Student: The target is a bacterial four-helix bundle protein: MNDLKDRTKKFALDVIRLCAQFPKSPEFQIITRQLMRSATSVAANYRAACRGKSKADFISKLSTVEEEADESLLWLEMLIELSQKAIPELRRLENEAQQLVAIMVSSKKTARGGDKGRP

The starting antibody Fv is: VH: QVQLVQSGAEVKKPGSSVKVSCKASGYNFRRLLISWVRQAPGQGLEYLGIIIFIRGFENYNEKFKGRVTITADKSTSTAYMELSSLRSEDTAVYYCARTDGRKGFLRDAFDVWGQGTMVTVSS VL: DVVMTQSPLSLPVTLGQPASISCRSSQSLQTGWIKYSLYWFQQRPGQSPRRLIYEVSKRDSGVPDRFSGSGSGTDFTLKISRVEAEDVGVYYCMQANPLRATFGQGTKLEIK

The two are predicted to dock like this:
Amino acid sequence: MNDLKDRTKKFALDVIRLCAQFPKSPEFQIITRQLMRSATSVAANYRAACRGKSKADFISKLSTVEEEADESLLWLEMLIELSQKAIPELRRLENEAQQLVAIMVSSKKTARGGDKGRP
Amino acid sequence: QVQLVQSGAEVKKPGSSVKVSCKASGYNFRRLLISWVRQAPGQGLEYLGIIIFIRGFENYNEKFKGRVTITADKSTSTAYMELSSLRSEDTAVYYCARTDGRKGFLRDAFDVWGQGTMVTVSS
Amino acid sequence: DVVMTQSPLSLPVTLGQPASISCRSSQSLQTGWIKYSLYWFQQRPGQSPRRLIYEVSKRDSGVPDRFSGSGSGTDFTLKISRVEAEDVGVYYCMQANPLRATFGQGTKLEIK
């Protein structure tokens, strides 16, 4: 729980630092602005999920985290494809976004686990 | 079997607006972009703009900024292009085209086109 | 703003002979931060445009191998090794990234 709060915060901060490296051209500004919004939403919503008042609220907030991590992945894929220059940090953050999506899917499954015995 | 099906031909008066629809049949719109292109009679292709379907985020050709509005409705899988303050010079066939992004945004750019919608602006 | 300039604008060709269409961009596609790509489209009379070539030189599925694309930097070429009657139409180059596109003026290919 604390590990994922720190991990999602680090993801958001690393994305912000990455986005600052791109030129101010319209194409990059469009994508980097969207990426920064979705990445910070991952961190903010995960933090909110940790303070949730019910199982249903927790699962709902994890679904939002999953959606925003998946959206971050989309923008990172676009940046990789659009960039002439190979940027290792882009690849690292793409993989991290992928892993965060998988972790949210798994965490929702675990949160529902008390109900899984009822097919 | 992805297809783009556009709305029918329209005849409009100068000063009015037209809204052309482009229905995308498909099962995953996460990576879908819809572009709009027009072609006046006997003339070349002219890019109008694009929308990123999942977020409704759009980018326009500067020439048409202020007159063109591109929107998307995820529930009906339909993109729209609205052109306002119509003039006779806006008489053209209006096309939508997709970029799916599944194999790559550059690879899949403009790979499927709609059938076109004739818009005629006359008094 | 990138400008795409095609030449010739009109290309009468004898059946069975080669044809060559040039497309020049005002800025290089291979420099700077943003990657753009180059595409070729065919528009037969009365039809929607059809993509022939993507990523400068790659043919779409179903496009005959008599069509080839080449080029780099600012200069790009579409070649038809042996023109057939069905090749009549207008050919457009296009420069694009996912969020922006610019077409050339078009080249009308006709049979003499």

Where do they meet?

Tutor: On a helical surface where hydrophobic Ile30, Leu74, Trp75 and Met78 lie among acidic Glu27, Glu71, Glu77 and Glu81, beside a loop carrying Gln84. Target residues have no prefix; H: and L: mark the binder's heavy and light chains, each numbered sequentially. All structures and outcomes here are computed, not measured.

Student: Is H:Arg30→Lys + H:Phe105→His worse at binding than the starting parent?

Tutor: No, it is predicted to be equivalent. The lysine loses a salt bridge to Asp70, and the histidine gives up packing against Leu74 and Met78. New contacts from H:Lys103 and H:Leu106 may compensate. The parent changes only when a candidate beats it.

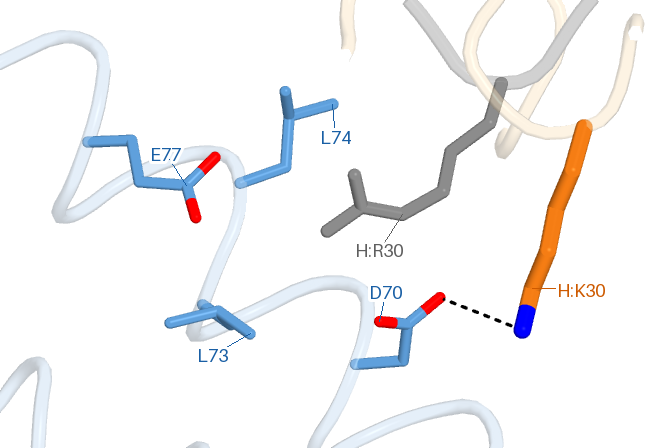
H:Arg30→Lys near Asp70, with the old side chain gray, the new orange and target residues blue. Each close-up shows one of several predicted models, with close polar atoms joined by dashes; the text goes by what most predictions agree on, which may be fewer bonds.

Student: Would dropping L:Leu29→Arg + L:Arg100→Trp mean missing a better binder?

Tutor: No, predicted binding is about the same. The salt bridge to Glu27 passes from L:100 to L:29, while the tryptophan rests against Glu27 and Ile30, plausibly an even trade.

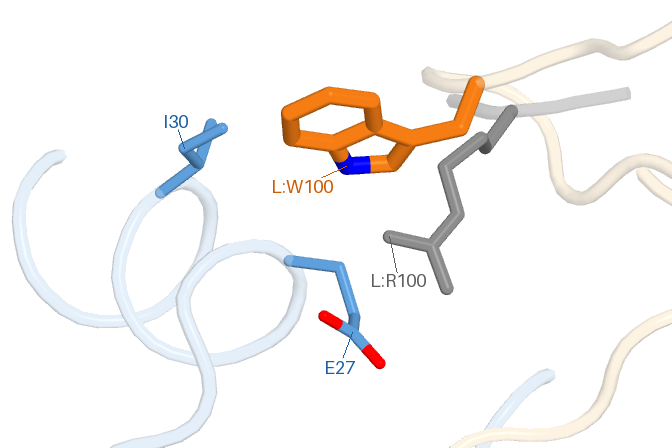
L:Arg100→Trp beside Glu27 and Ile30.

Student: Does L:Tyr36→Gln + L:Arg100→Tyr still hold the target as well?

Tutor: Yes, just as well in the prediction. Both a hydrogen bond and a salt bridge to Glu27 disappear, suggesting that neither is essential.

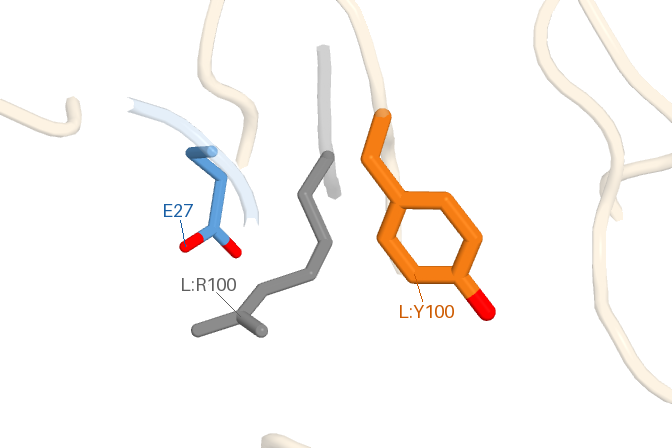
L:Arg100→Tyr near Glu27.

Student: Following H:Phe57→Trp + L:Tyr36→His, how does binding compare with the parent's?

Tutor: It is computed to be comparable. The larger ring keeps Gln34 but loses Ile30, and the histidine drops the hydrogen bond to Glu27. Extra bulk at H:57 seems to buy nothing.

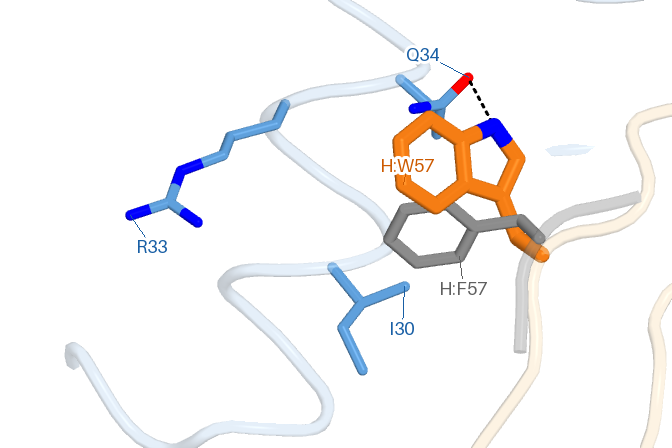
H:Phe57→Trp near Ile30 and Gln34.

Student: How does H:Asp108→Gly + L:Lys35→Arg look?

Tutor: Promising: predicted binding improves, making this the parent. The arginine keeps lysine's backbone bond to Leu82 and adds hydrogen bonds to the backbone of Ile80, Glu81 and Ser83. Its several donors suit the exposed carbonyls at a helix end. H:108 makes no lasting contact either way, but removing an acid could also help against this acidic site.

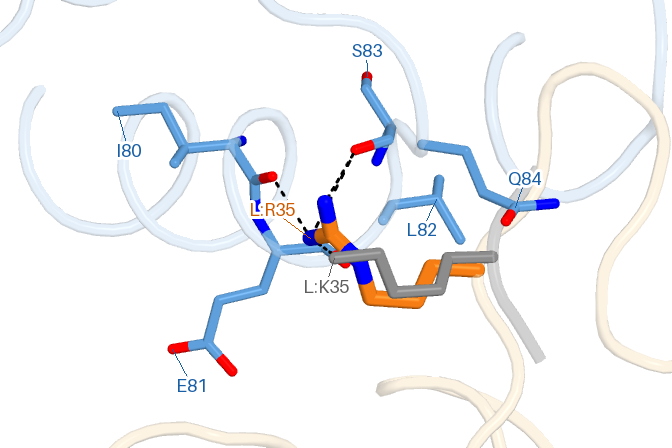
L:Lys35→Arg beside Ile80 through Gln84.

Student: Is H:Phe57→Val + L:Arg100→Lys worth making?

Tutor: Probably, yes. A gain is predicted, and both mutations carry forward. Valine keeps Gln34 but releases Ile30 and Trp75, while lysine only grazes Glu27. Nearby, H:Arg55 now meets Trp75 and H:Asn59 meets Ile30, so removing the ring may let its neighbors settle closer.

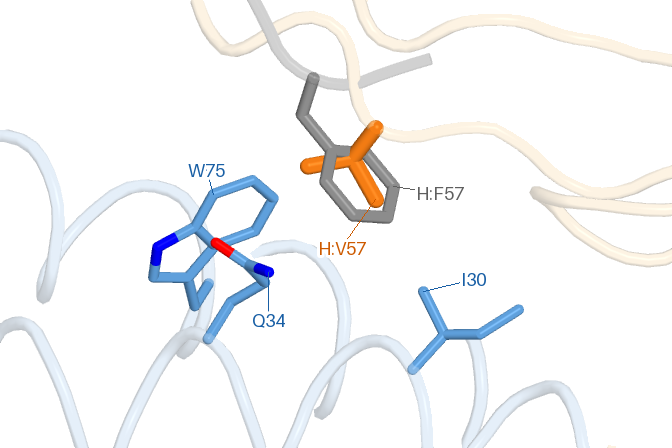
H:Phe57→Val near Ile30, Gln34 and Trp75.

Student: Is L:Ile34→Asn + L:Arg35→Tyr worse than this parent?

Tutor: No, the prediction has them level. The asparagine loses Glu27 and Phe28, and the tyrosine exchanges the helix-end network for a hydrogen bond to Arg91. Added heavy-chain packing against Glu71 and Met78 may offset that.

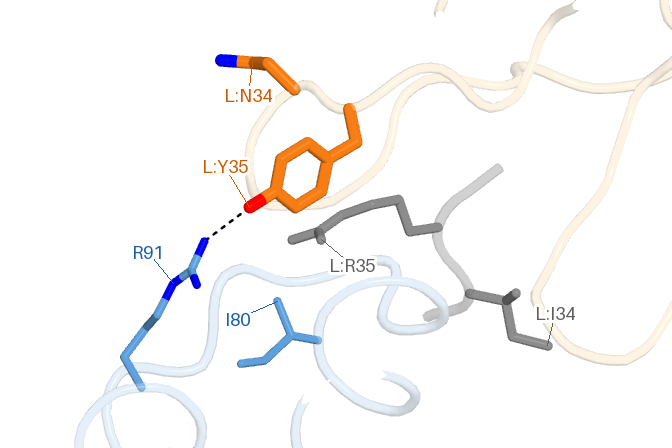
L:Ile34→Asn + L:Arg35→Tyr with Ile80 and Arg91, the old binder overlaid on the new pose.

Student: I'm tempted to drop H:Arg55→Gln + H:Phe105→Leu. Would I miss a better binder?

Tutor: No, drop it; predicted binding declines. Neutral glutamine cannot keep the salt bridge to Glu71, and leucine retains Met78 and Glu81 without reaching Leu74 or Glu77. Either loss could matter.

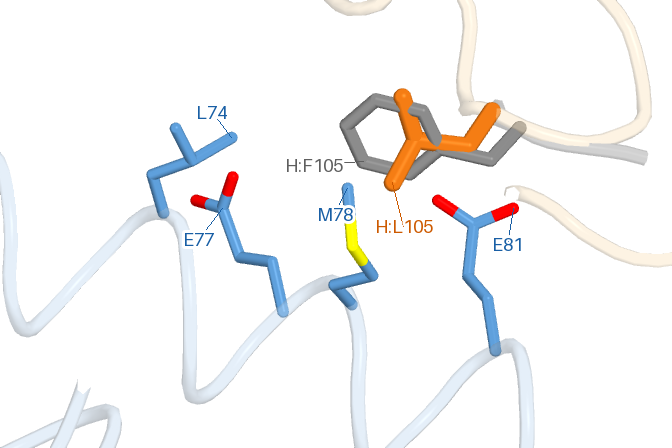
H:Phe105→Leu near Leu74, Glu77, Met78 and Glu81.

Student: Does H:Val57→Asn + H:Glu58→Thr hold on as well as before?

Tutor: Yes, and even better by prediction, so it becomes the parent. Asparagine touches Ile30 as well as Gln34, and H:Ile54 gains packing against Glu71 and Leu74. H:58 hardly reaches the target, though shedding its negative charge may contribute.

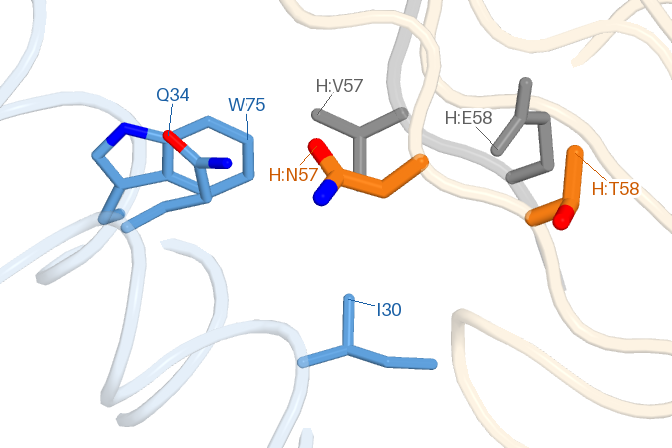
H:Val57→Asn + H:Glu58→Thr near Ile30, Gln34 and Trp75.

Student: After H:Asn57→Phe + L:Ile34→Val, how does the candidate compare?

Tutor: It is predicted to bind far worse. Phenylalanine loses Gln34, as does H:Arg55, and H:Asn59 loses Ile30. Valine still meets Phe28, so the ring may be disturbing its neighbors, though the two effects cannot be separated.

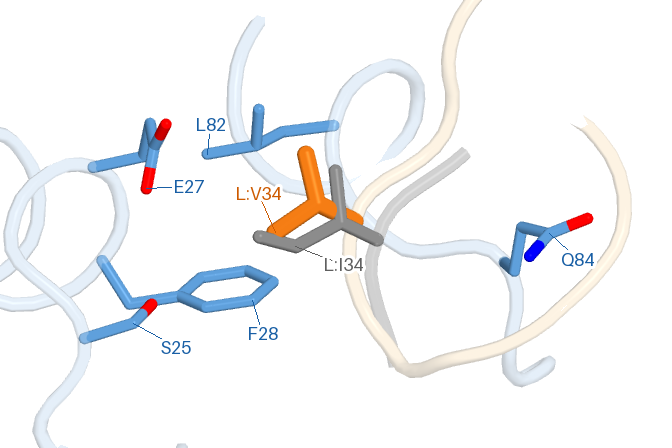
L:Ile34→Val near Glu27 and Phe28.

Student: How does H:Arg55→His + H:Asn57→Glu look for binding?

Tutor: Poor; modelled binding deteriorates. Histidine forfeits the salt bridges to Glu68 and Glu71 and the packing against Gln34 and Trp75. The glutamate gains a hydrogen bond to Gln34 but brings negative charge toward an acidic surface.

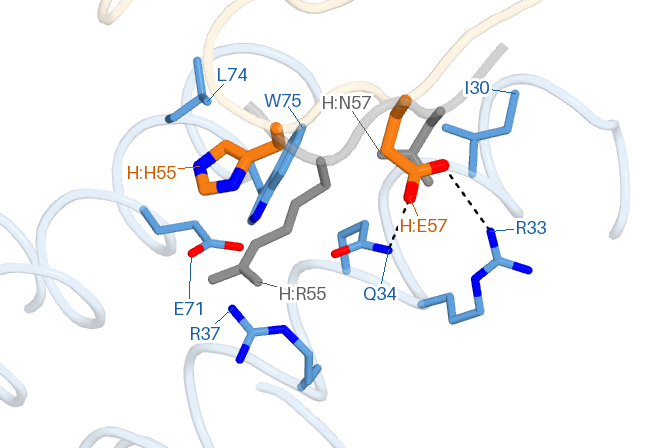
H:Arg55→His + H:Asn57→Glu near Gln34, Glu71 and Trp75.

Student: I'm considering H:Arg31→Ser + L:Arg35→Lys. Worth it?

Tutor: Not for binding; no change is expected. Serine loses the Glu77 salt bridge, and lysine keeps only the backbone bond to Leu82. H:Arg30 adds contacts with Asp70 and Leu74, perhaps making up the difference.

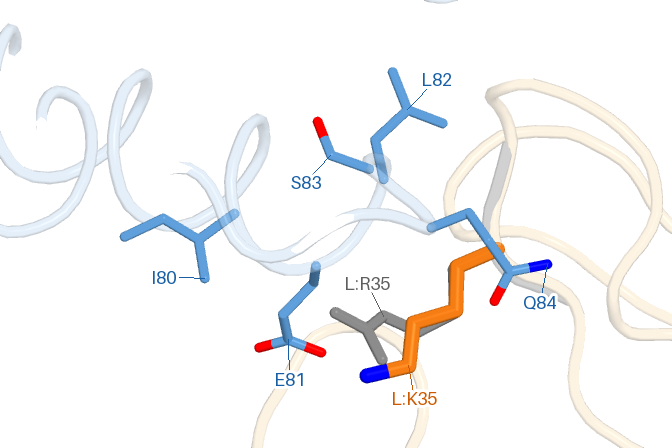
L:Arg35→Lys beside Ile80 through Gln84.

Student: Is H:Arg55→Ser + L:Thr31→His worse than the parent?

Tutor: Yes, it is predicted to be worse. Serine still touches Gln34 and Trp75 but has no charge to pair with Glu68 and Glu71. L:31 only brushes Gln84 either way, making the lost arginine the likelier cause.

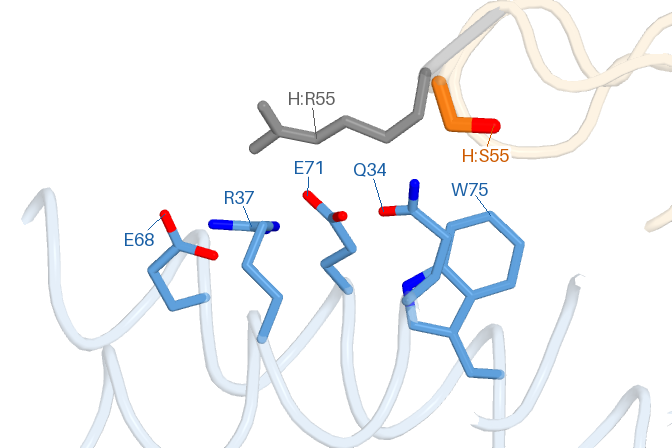
H:Arg55→Ser near Gln34, Glu68, Glu71 and Trp75.

Student: Would I miss a gain by skipping H:Leu106→His + L:Trp33→Ser?

Tutor: No, expected binding is about the same. Serine loses the ring's packing against Phe22, Pro23 and Phe28 but preserves the backbone bond to Gln84. The histidine's added hydrogen bond and packing at Glu81 may balance this.

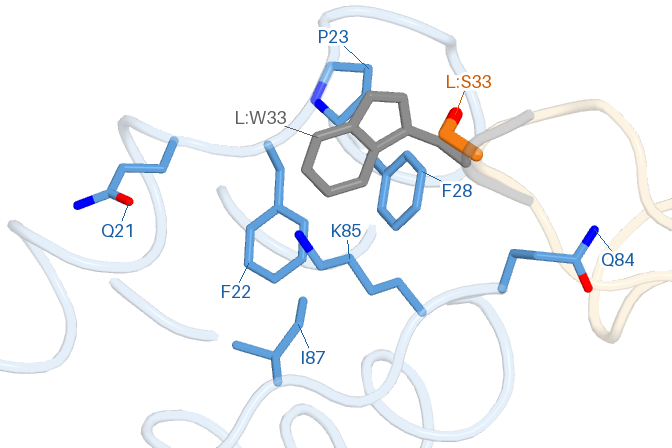
L:Trp33→Ser near Phe22, Pro23, Phe28 and Gln84.

Student: Does L:Arg35→Tyr + L:Pro98→Arg keep the parent's grip?

Tutor: No, its predicted hold is far weaker. Tyrosine loses the bonds to Ile80 and Ser83, and although L:Arg98 gains a salt bridge to Glu81, its neighbors L:Asn97 and L:Leu99 lose a Glu27 hydrogen bond and Met78 packing. Since L:Tyr35 is tolerated in another pairing, losing proline's restraint on the loop may be important.

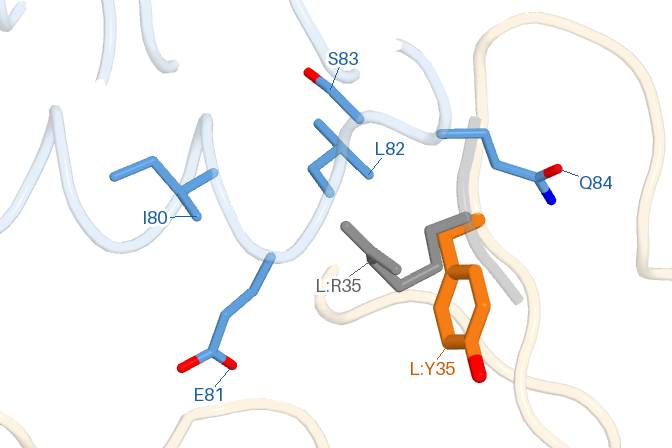
L:Arg35→Tyr beside Ile80 through Gln84.

Student: Following H:Leu106→Tyr + L:Gln30→Ser, where does binding stand?

Tutor: Level with the parent, as modelled. The positions keep their bonds to Glu81 and Gln84 respectively, both made through the binder's backbone. Tyrosine adds packing against Glu81 and Leu82, while L:Pro98 and L:Leu99 lose some of theirs.

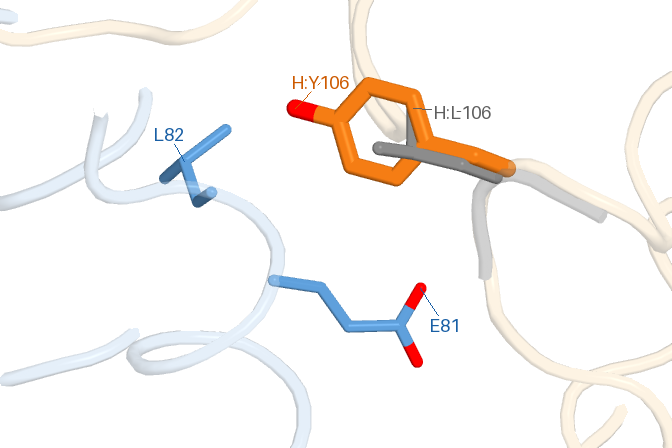
H:Leu106→Tyr beside Glu81 and Leu82.

Student: How does H:Arg30→Asn + H:Phe105→Arg look?

Tutor: Unremarkable, with predicted binding unchanged. Asparagine lets go of Glu67 and Asp70. The new arginine loses Leu74 but still lies against Met78 and forms salt bridges with Glu77 and Glu81, which may compensate.

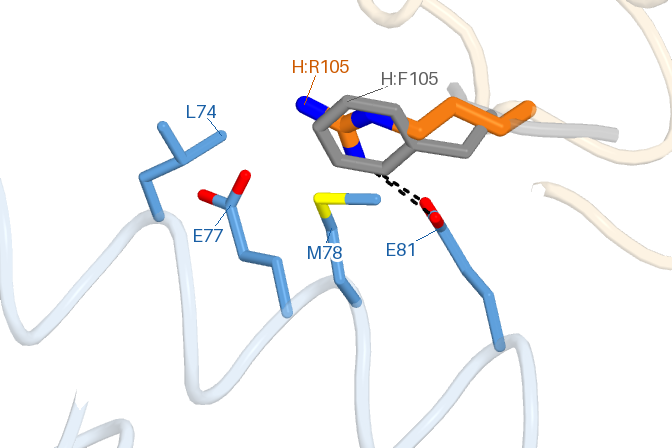
H:Phe105→Arg near Leu74, Glu77, Met78 and Glu81.

Student: Which candidate is best overall?

Tutor: The one differing from the start by H:Phe57→Asn + H:Glu58→Thr + H:Asp108→Gly + L:Lys35→Arg + L:Arg100→Lys. It is predicted to bind far better than the start, with a confidently modelled interface: VH: QVQLVQSGAEVKKPGSSVKVSCKASGYNFRRLLISWVRQAPGQGLEYLGIIIFIRGNTNYNEKFKGRVTITADKSTSTAYMELSSLRSEDTAVYYCARTDGRKGFLRGAFDVWGQGTMVTVSS VL: DVVMTQSPLSLPVTLGQPASISCRSSQSLQTGWIRYSLYWFQQRPGQSPRRLIYEVSKRDSGVPDRFSGSGSGTDFTLKISRVEAEDVGVYYCMQANPLKATFGQGTKLEIK

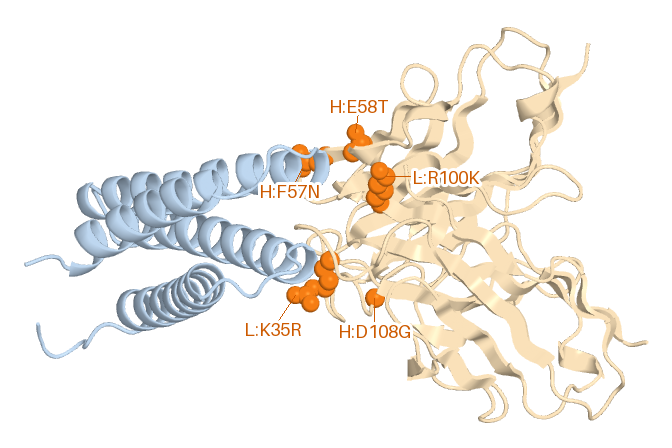
The final complex, target pale blue and binder pale orange, with side chains that differ from the start as orange spheres.

Student: What does this target want from a binder?

Tutor: The mutations come in pairs, so individual preferences are inferences. The predictions most consistently favor arginine at H:55, facing Glu68 and Glu71: every candidate replacing it falls behind. They also favor a compact, neutral residue at H:57 beside Ile30 and Gln34, and uncharged residues in place of the acids at H:58 and H:108.

Hydrophobic H:Ile52, H:Ile54, H:Phe105 and L:Leu99 cover the patch around Leu74, Trp75 and Met78, though H:105 can also be histidine or arginine. Arginine at L:35 suits the helix end without being indispensable, and its neighbors hold Gln84 through backbone bonds that tolerate varied side chains.

The predictions argue against restoring a ring at H:57 or replacing L:Pro98, each part of a steep decline, and show no benefit from chasing salt bridges to Glu27.